The target is a YdhG-like domain-containing protein from Mycoplasmatota.

Target sequence: MEITSTHIDNYLSTLEPNRLEDILVLTNLLSKVTGRSPKLWGSSIIGYGNLFYKYSTNTSGHMPIIGLSSRKQAITLYLSYDVNQFDILSSLGKYTTGKGCLYIKKLDDVHLDILEKLLYQVYDHVLNLDFVKLVD

Starting nanobody, numbered sequentially along its chain: EVQLVESGGGLVQPGGSLRLSCAASGFTFSEYSMSWVRQAPGKGLEWVATINNAAWDIDYVDSVKGRFTISRDNAKKSLYLQMNSLRAEDTAVYYCAKTRFFGFVVDSRGQGTLVTVSS

Modelled complex:
Amino acid sequence: MEITSTHIDNYLSTLEPNRLEDILVLTNLLSKVTGRSPKLWGSSIIGYGNLFYKYSTNTSGHMPIIGLSSRKQAITLYLSYDVNQFDILSSLGKYTTGKGCLYIKKLDDVHLDILEKLLYQVYDHVLNLDFVKLVD
Amino acid sequence: EVQLVESGGGLVQPGGSLRLSCAASGFTFSEYSMSWVRQAPGKGLEWVATINNAAWDIDYVDSVKGRFTISRDNAKKSLYLQMNSLRAEDTAVYYCAKTRFFGFVVDSRGQGTLVTVSS
Repeated sequence: MEITSTHIDNYLSTLEPNRLEDILVLTNLLSKVTGRSPKLWGSSIIGYGNLFYKYSTNTSGHMPIIGLSSRKQAITLYLSYDVNQFDILSSLGKYTTGKGCLYIKKLDDVHLDILEKLLYQVYDHVLNLDFVKLVD
Repeated sequence: EVQLVESGGGLVQPGGSLRLSCAASGFTFSEYSMSWVRQAPGKGLEWVATINNAAWDIDYVDSVKGRFTISRDNAKKSLYLQMNSLRAEDTAVYYCAKTRFFGFVVDSRGQGTLVTVSS
């Protein structure tokens, strides 16, 4: 999945008003946490930062530090590794997970102050991974 | 040991269709996002599509949007790619990939299945 030159405003204009409100809060929060401007990756993923990664099987590529998308089913935060290792998740509210992903139906389901703390912990952890290199 | 076995490739005319399949074993399939990546002759790997573990977070490269559909069956540990309205530029070896962080990081991939689109 690759970073694009497409402006995120085009993507944001396709969102329903209530979802857009939540996404705008999250884009501002992620800019705060990462110190970076959002970029579009693939067709619909808002990413912050750019890392080069290289795995032991000669698999390599680029990834954001943290990513965000809006889907019909949920808002997705792409957090780069198994989020269940963060103890702070027990205080977050209502969510589900996949490998490296946090799924939230709406921001009212979570405590935003806890989410901010989680995002800072993820940011620090991702930048300290042995197989990544910051390239932005 | 992770194993990913692609099938369903072949020779097809422009405008035709193919359905690719991938059989997965050696990991908990329902916990991982899965991707299709492809390599055209003499070119690097290109990301094509990704689907999350629950099959509702889906993204495609712009060049295949509206023509390709990624899907999965967690009970059968299988990944699929329905390819419609095929074009000559879709000619490539298609790889099934186990991915982390949605489709950003490829953990492993299979040996691939060749798709050739020519008249």

All structures and binding effects described here are computed predictions, and none has been measured.

What happens when the binder's CDR3 loop takes two mutations, Phe102 to Leu and Asp107 to Lys? The modelled interface deteriorates, and the starting design remains the incumbent, the best so far. Phe102 rests against the target's Met1, Ile45 and Tyr78, whereas leucine keeps Tyr78 and trades the others for Pro64. Lys107 leans on target Tyr55 and makes a backbone hydrogen bond with Thr57. Losing the aromatic ring may outweigh these gains, but the two mutations cannot be judged separately here.

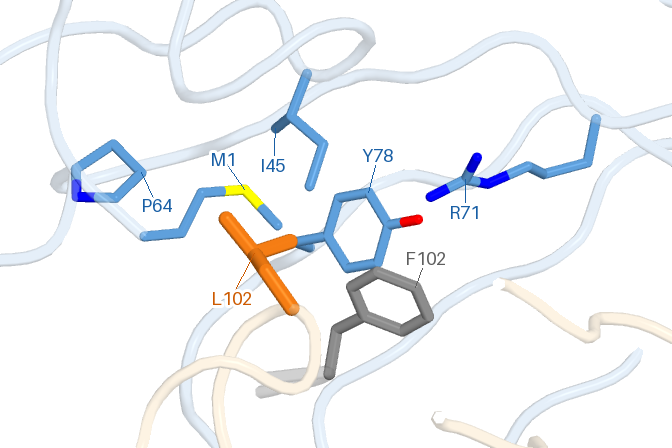
Phe102 to Leu, with the old side chain in gray, the new one in orange, and target residues Met1, Ile45, Pro64, Arg71 and Tyr78 in blue. Here and below, any dashes link polar atoms that lie close in one sampled model; the discussion ignores those that don't recur across predictions.

How does the binder fare with Glu31 to Tyr in CDR1 and Ile58 to Lys in CDR2? This design comes out behind in the prediction. Glu31 holds the target's Lys99 through a salt bridge and a hydrogen bond between backbones, while tyrosine only grazes it. The binder's Tyr32 also loses Lys99, its Asn53 loses a hydrogen bond to target Tyr103, and its Trp56 leaves target Ala74. Position 58 merely brushes target Arg71 with either side chain, so the disturbance around Lys99 seems the likelier cause.

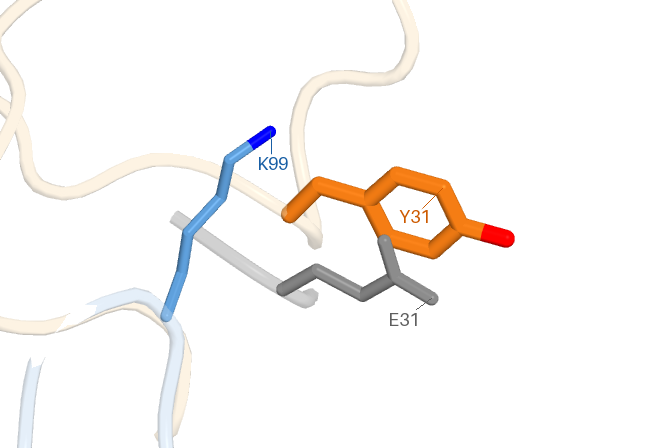
Glu31 to Tyr, shown with the target's Lys99.

Does Ala55 to Gly in the binder's CDR2 make a difference? The prediction is essentially unchanged, and the incumbent stays. Neither residue makes lasting contact with the target, which probably explains why the methyl group matters so little.

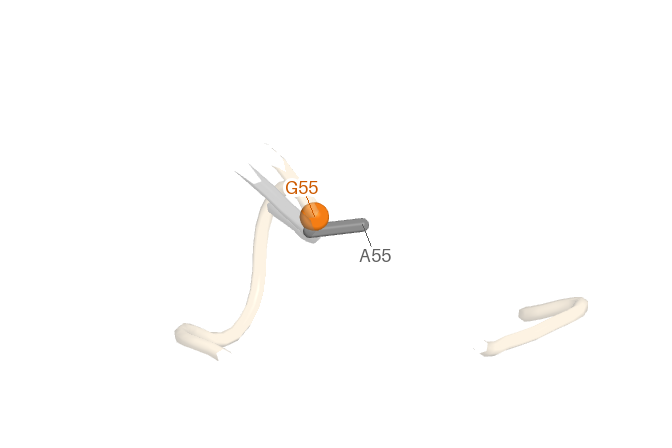
Ala55 to Gly, with no target residue near enough to be drawn.

What comes of pairing Arg100 to Val with Gly103 to Pro in CDR3? The modelled interface improves, and this design becomes the incumbent. Valine gives up arginine's hydrogen bond to target Tyr55 but lies against both that ring and Tyr81. Where glycine only skimmed target Met1, proline settles onto Ile45 and Tyr78. Nearby, the binder's Phe101 gains target Phe131 and its Phe102 exchanges Met1 for Met63, although its Phe104 loses a backbone hydrogen bond to Tyr53. Compact nonpolar residues plausibly suit this aromatic surface, and proline may stiffen the loop, but the credit belongs to the pair.

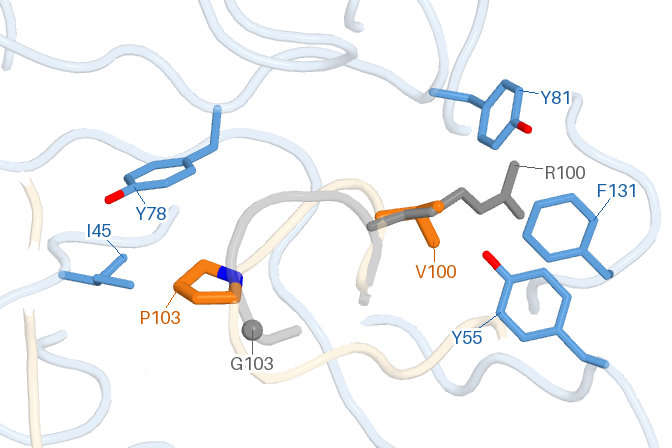
Arg100 to Val and Gly103 to Pro, with the target's Ile45, Tyr55, Tyr78, Tyr81 and Phe131.

What if the binder's CDR1 drops a charge, through Glu31 to Gln? The calculation favors this mutation, and it is carried forward. Glutamine keeps the backbone hydrogen bond with the target's Lys99 and gives up the salt bridge. The charge pair therefore appears dispensable, though the contacts do not explain the gain.

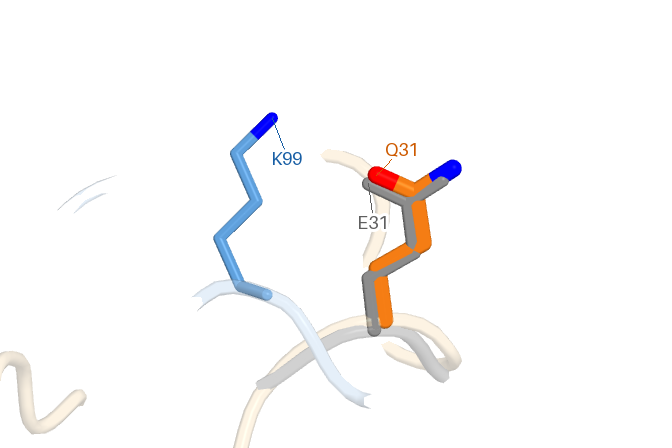
Glu31 to Gln, beside Lys99 of the target.

How does Val100 to Leu in CDR3 compare with the incumbent? It comes out behind in the prediction, so valine stays. Both side chains lie against the target's Tyr55 and Tyr81, leaving no obvious reason for the difference. The shorter valine may simply fit this space more comfortably.

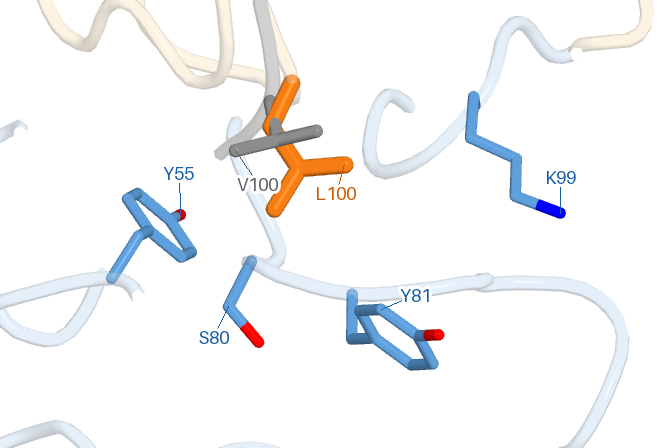
Val100 to Leu, with target residues Tyr55, Ser80, Tyr81 and Lys99.

What does Val106 to Tyr do, further along CDR3? The calculation puts it about level with the incumbent, and it is not kept. Valine has only glancing contact with the target, while tyrosine sits against Thr59 and forms a backbone hydrogen bond with it. The binder's Asp107 also engages target Tyr55 and Thr57. However, its Asn53 loses the bond to target Tyr103 and its Phe101 leaves Leu129 and Phe131, so gains and losses may cancel.

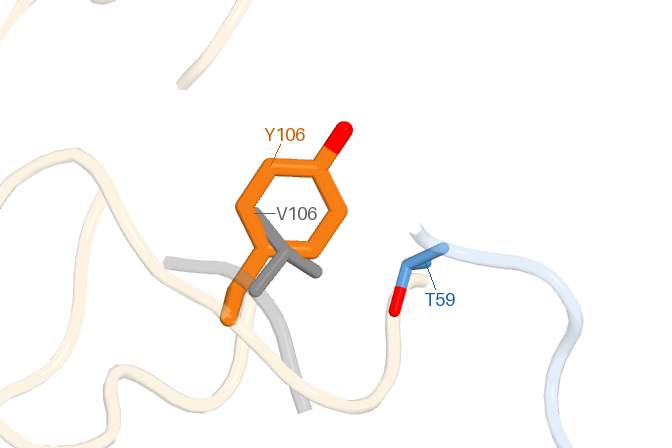
Val106 to Tyr, next to the target's Thr59.

Where do Gln31 to Tyr in CDR1 and Asn53 to Leu in CDR2 leave the binder? They put it far behind the incumbent in the prediction. Tyr31 touches the target's Lys99 and hydrogen-bonds to Asn84, but the backbone bond to Lys99 is gone. Leu53 rests on target Gly98 and cannot replace asparagine's hydrogen bonds to Tyr103 and the backbone of Thr97. Losing these polar anchors probably accounts for the decline, though each mutation's share is unknown.

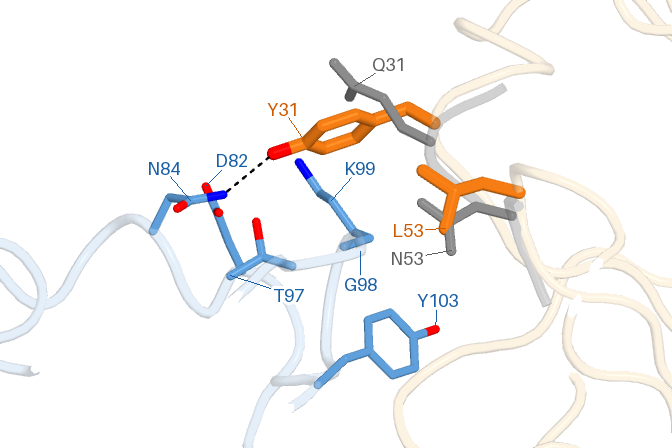
Gln31 to Tyr and Asn53 to Leu, with the target's Asp82, Asn84, Thr97, Gly98, Lys99 and Tyr103.

What is the effect of Asp107 to Phe in CDR3? The design is disfavored by the calculation and set aside. Aspartate hardly reaches the target, whereas phenylalanine meets the target's Tyr53, Tyr55 and Phe131. These added aromatic contacts do not explain the result, a reminder that touching more of the target need not improve predicted binding.

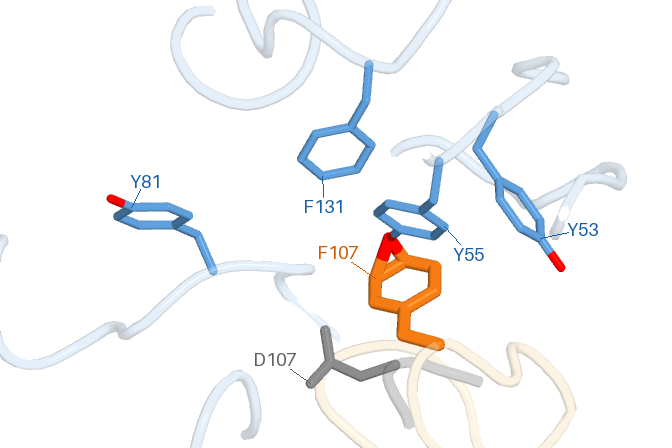
Asp107 to Phe, among target residues Tyr53, Tyr55, Tyr81 and Phe131.

How does Ile58 to Lys in CDR2 perform on its own? It comes out ahead in the prediction and joins the incumbent. Isoleucine has no stable target contact, while Lys58 makes a backbone hydrogen bond with the target's Arg71. The neighbouring binder residue Asp57 loses its hydrogen bond to target Thr76. Since lysine and arginine are both positive, the benefit more likely reflects backbone placement than attraction between the side chains. The result also casts suspicion on Tyr31 in the earlier pairing, although the rest of the binder has changed since then.

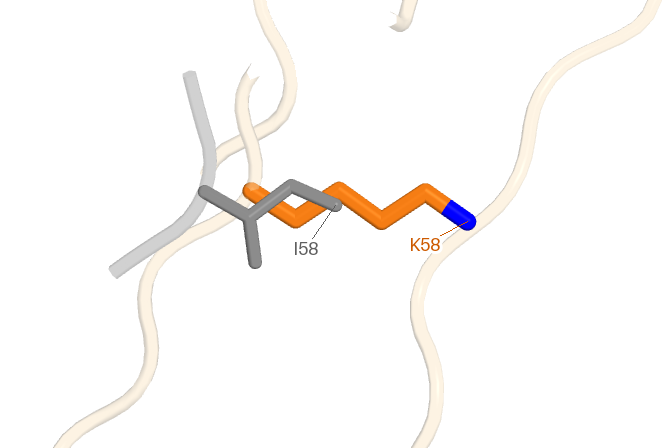
Ile58 to Lys, with no target residue close enough to appear.

What follows from Phe102 to Gly, which removes a CDR3 side chain? The modelled interface deteriorates. In the incumbent, Phe102 nestles among the target's Ile45, Met63, Pro64, Ile66, Gly67 and Tyr78. Glycine makes only faint contact with Tyr78, Lys99 and Cys101 of the target, presumably leaving this largely hydrophobic pocket unfilled. The binder's Lys58 also loses its bond to target Arg71.

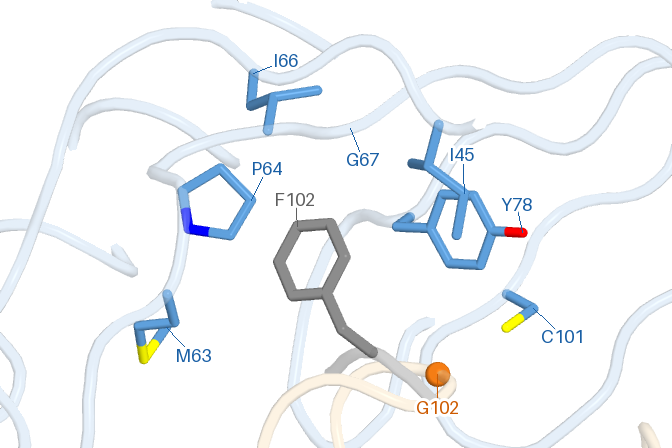
Phe102 to Gly, with target residues including Ile45, Met63, Pro64, Ile66, Gly67 and Tyr78.

How does the calculation treat Trp56 to Asn together with Lys58 to Thr in CDR2? It disfavors the pair, and neither is kept. Tryptophan spreads across the target's Gln73, Ala74 and Tyr103, while the small asparagine scarcely reaches Gln73. Threonine preserves the backbone hydrogen bond to target Arg71, so the missing indole ring is the more plausible cause, though it is not tested alone.

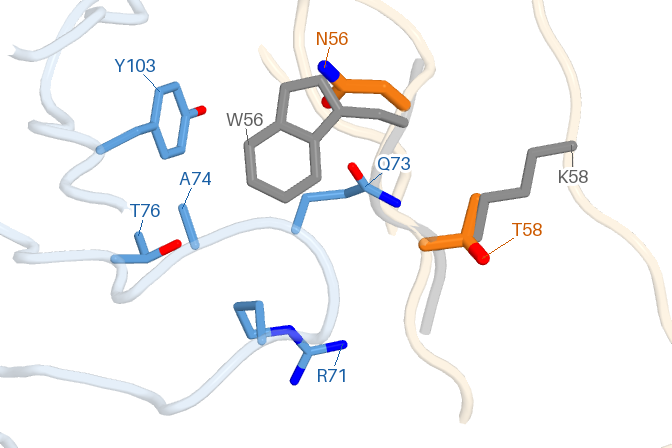
Trp56 to Asn and Lys58 to Thr, with the target's Arg71, Gln73, Ala74, Thr76 and Tyr103.

What about a larger ring in CDR3, with Phe102 to Trp? The modelled interface deteriorates sharply. Tryptophan keeps the target's Ile45 and Tyr78 but loses Met63, Pro64, Ile66 and Gly67. The binder's Phe104 also comes away from target Ile45, and its Lys58 and Asp59 lose contacts with Arg71. Despite some new contacts elsewhere, the bulkier ring seems unable to sit where phenylalanine does.

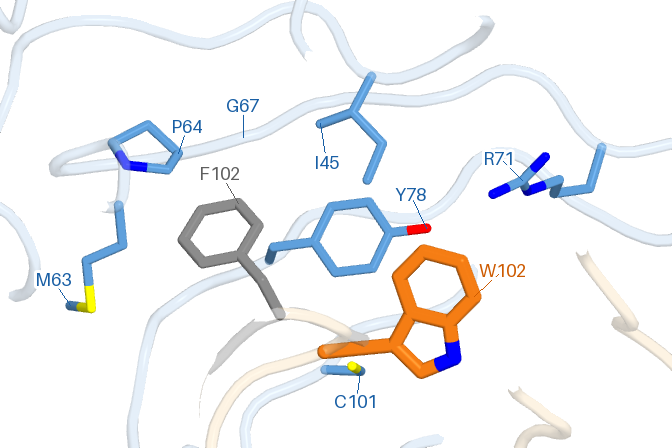
Phe102 to Trp, with target residues including Ile45, Met63, Pro64, Gly67 and Tyr78.

And how does the same position respond to a charge, with Phe102 to Asp? This design is strongly disfavored by the calculation, so phenylalanine stays. Aspartate touches the target's Tyr78 and Cys101 but leaves the rest of the pocket, and the binder's hydrogen bonds to target Tyr103 and Arg71, from Asn53 and Lys58, disappear. Taking a carboxylate out of water into nonpolar surroundings is costly, which may be why it fares worse than glycine.

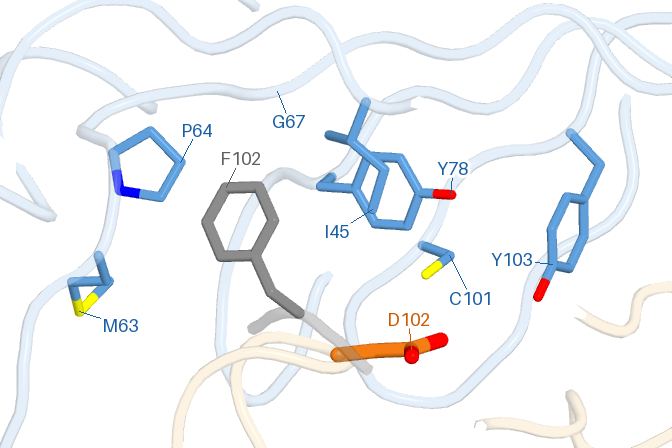
Phe102 to Asp, with target residues including Ile45, Met63, Pro64, Tyr78 and Cys101.

What happens with Phe104 to Val, also in CDR3? The design comes out far behind in the prediction, and the incumbent stands. Phenylalanine spans the target's Met1, Trp41, Ile45 and Met63, whereas valine reaches only Met1. The binder's Phe102 also loses target Ile66. A nonpolar side chain evidently is not enough here without the reach to cover the patch.

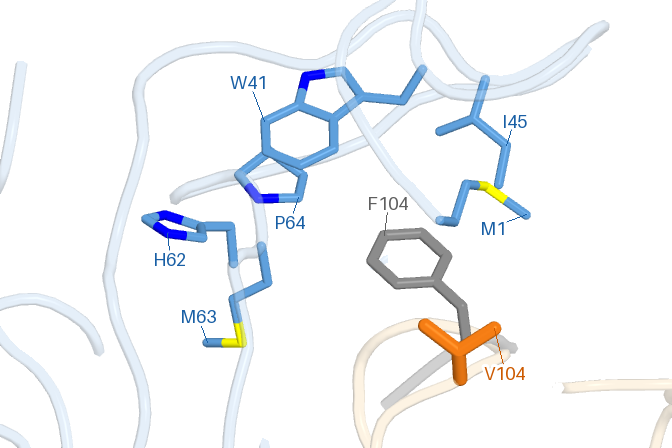
Phe104 to Val, with the target's Met1, Trp41, Ile45, His62, Met63 and Pro64.

The best design overall carries Glu31 to Gln, Ile58 to Lys, Arg100 to Val and Gly103 to Pro. It comes out far ahead of the start in the prediction, and its interface is modelled with confidence.

Final sequence: EVQLVESGGGLVQPGGSLRLSCAASGFTFSQYSMSWVRQAPGKGLEWVATINNAAWDKDYVDSVKGRFTISRDNAKKSLYLQMNSLRAEDTAVYYCAKTVFFPFVVDSRGQGTLVTVSS

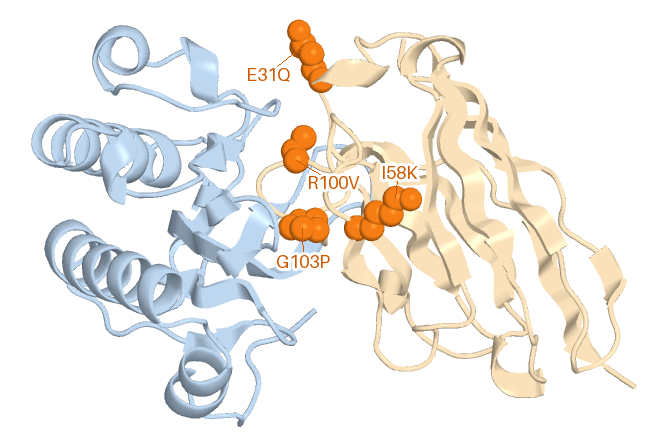
The whole final complex, with the target in pale blue, the binder in pale orange and the side chains that differ from the start as orange spheres.

Against this target, the predictions favor a hydrophobic CDR3 whose side chains are closely matched in size to the surface. Binder position 102 does best with phenylalanine, in the pocket around the target's Ile45, Met63 and Tyr78, and position 104 needs the reach of phenylalanine to cover Met1, Trp41, Ile45 and Met63. Val100 and Pro103 are favored as a pair, lying on target Tyr81 and on Ile45 and Tyr78 respectively. The binder's Phe101 and Val105 extend this nonpolar surface, though neither is varied.

Around that core, the predictions favor hydrogen bonds from the binder's Gln31 to target Lys99, from its Asn53 to Thr97 and Tyr103, and from its Lys58, by a backbone bond, to Arg71. The favored design also keeps Trp56 across the target's Gln73, Ala74 and Tyr103, while the binder's untested Asp57 and Asp59 form salt bridges with Arg71.

The calculations argue against glycine, tryptophan or aspartate at binder position 102, valine at 104, leucine at 100 and phenylalanine at 107. Tyrosine at 31, leucine at 53 or 102, and asparagine at 56 are also suspect, although each appears only alongside another mutation. Glycine at 55 and tyrosine at 106 are tolerated but bring no predicted gain.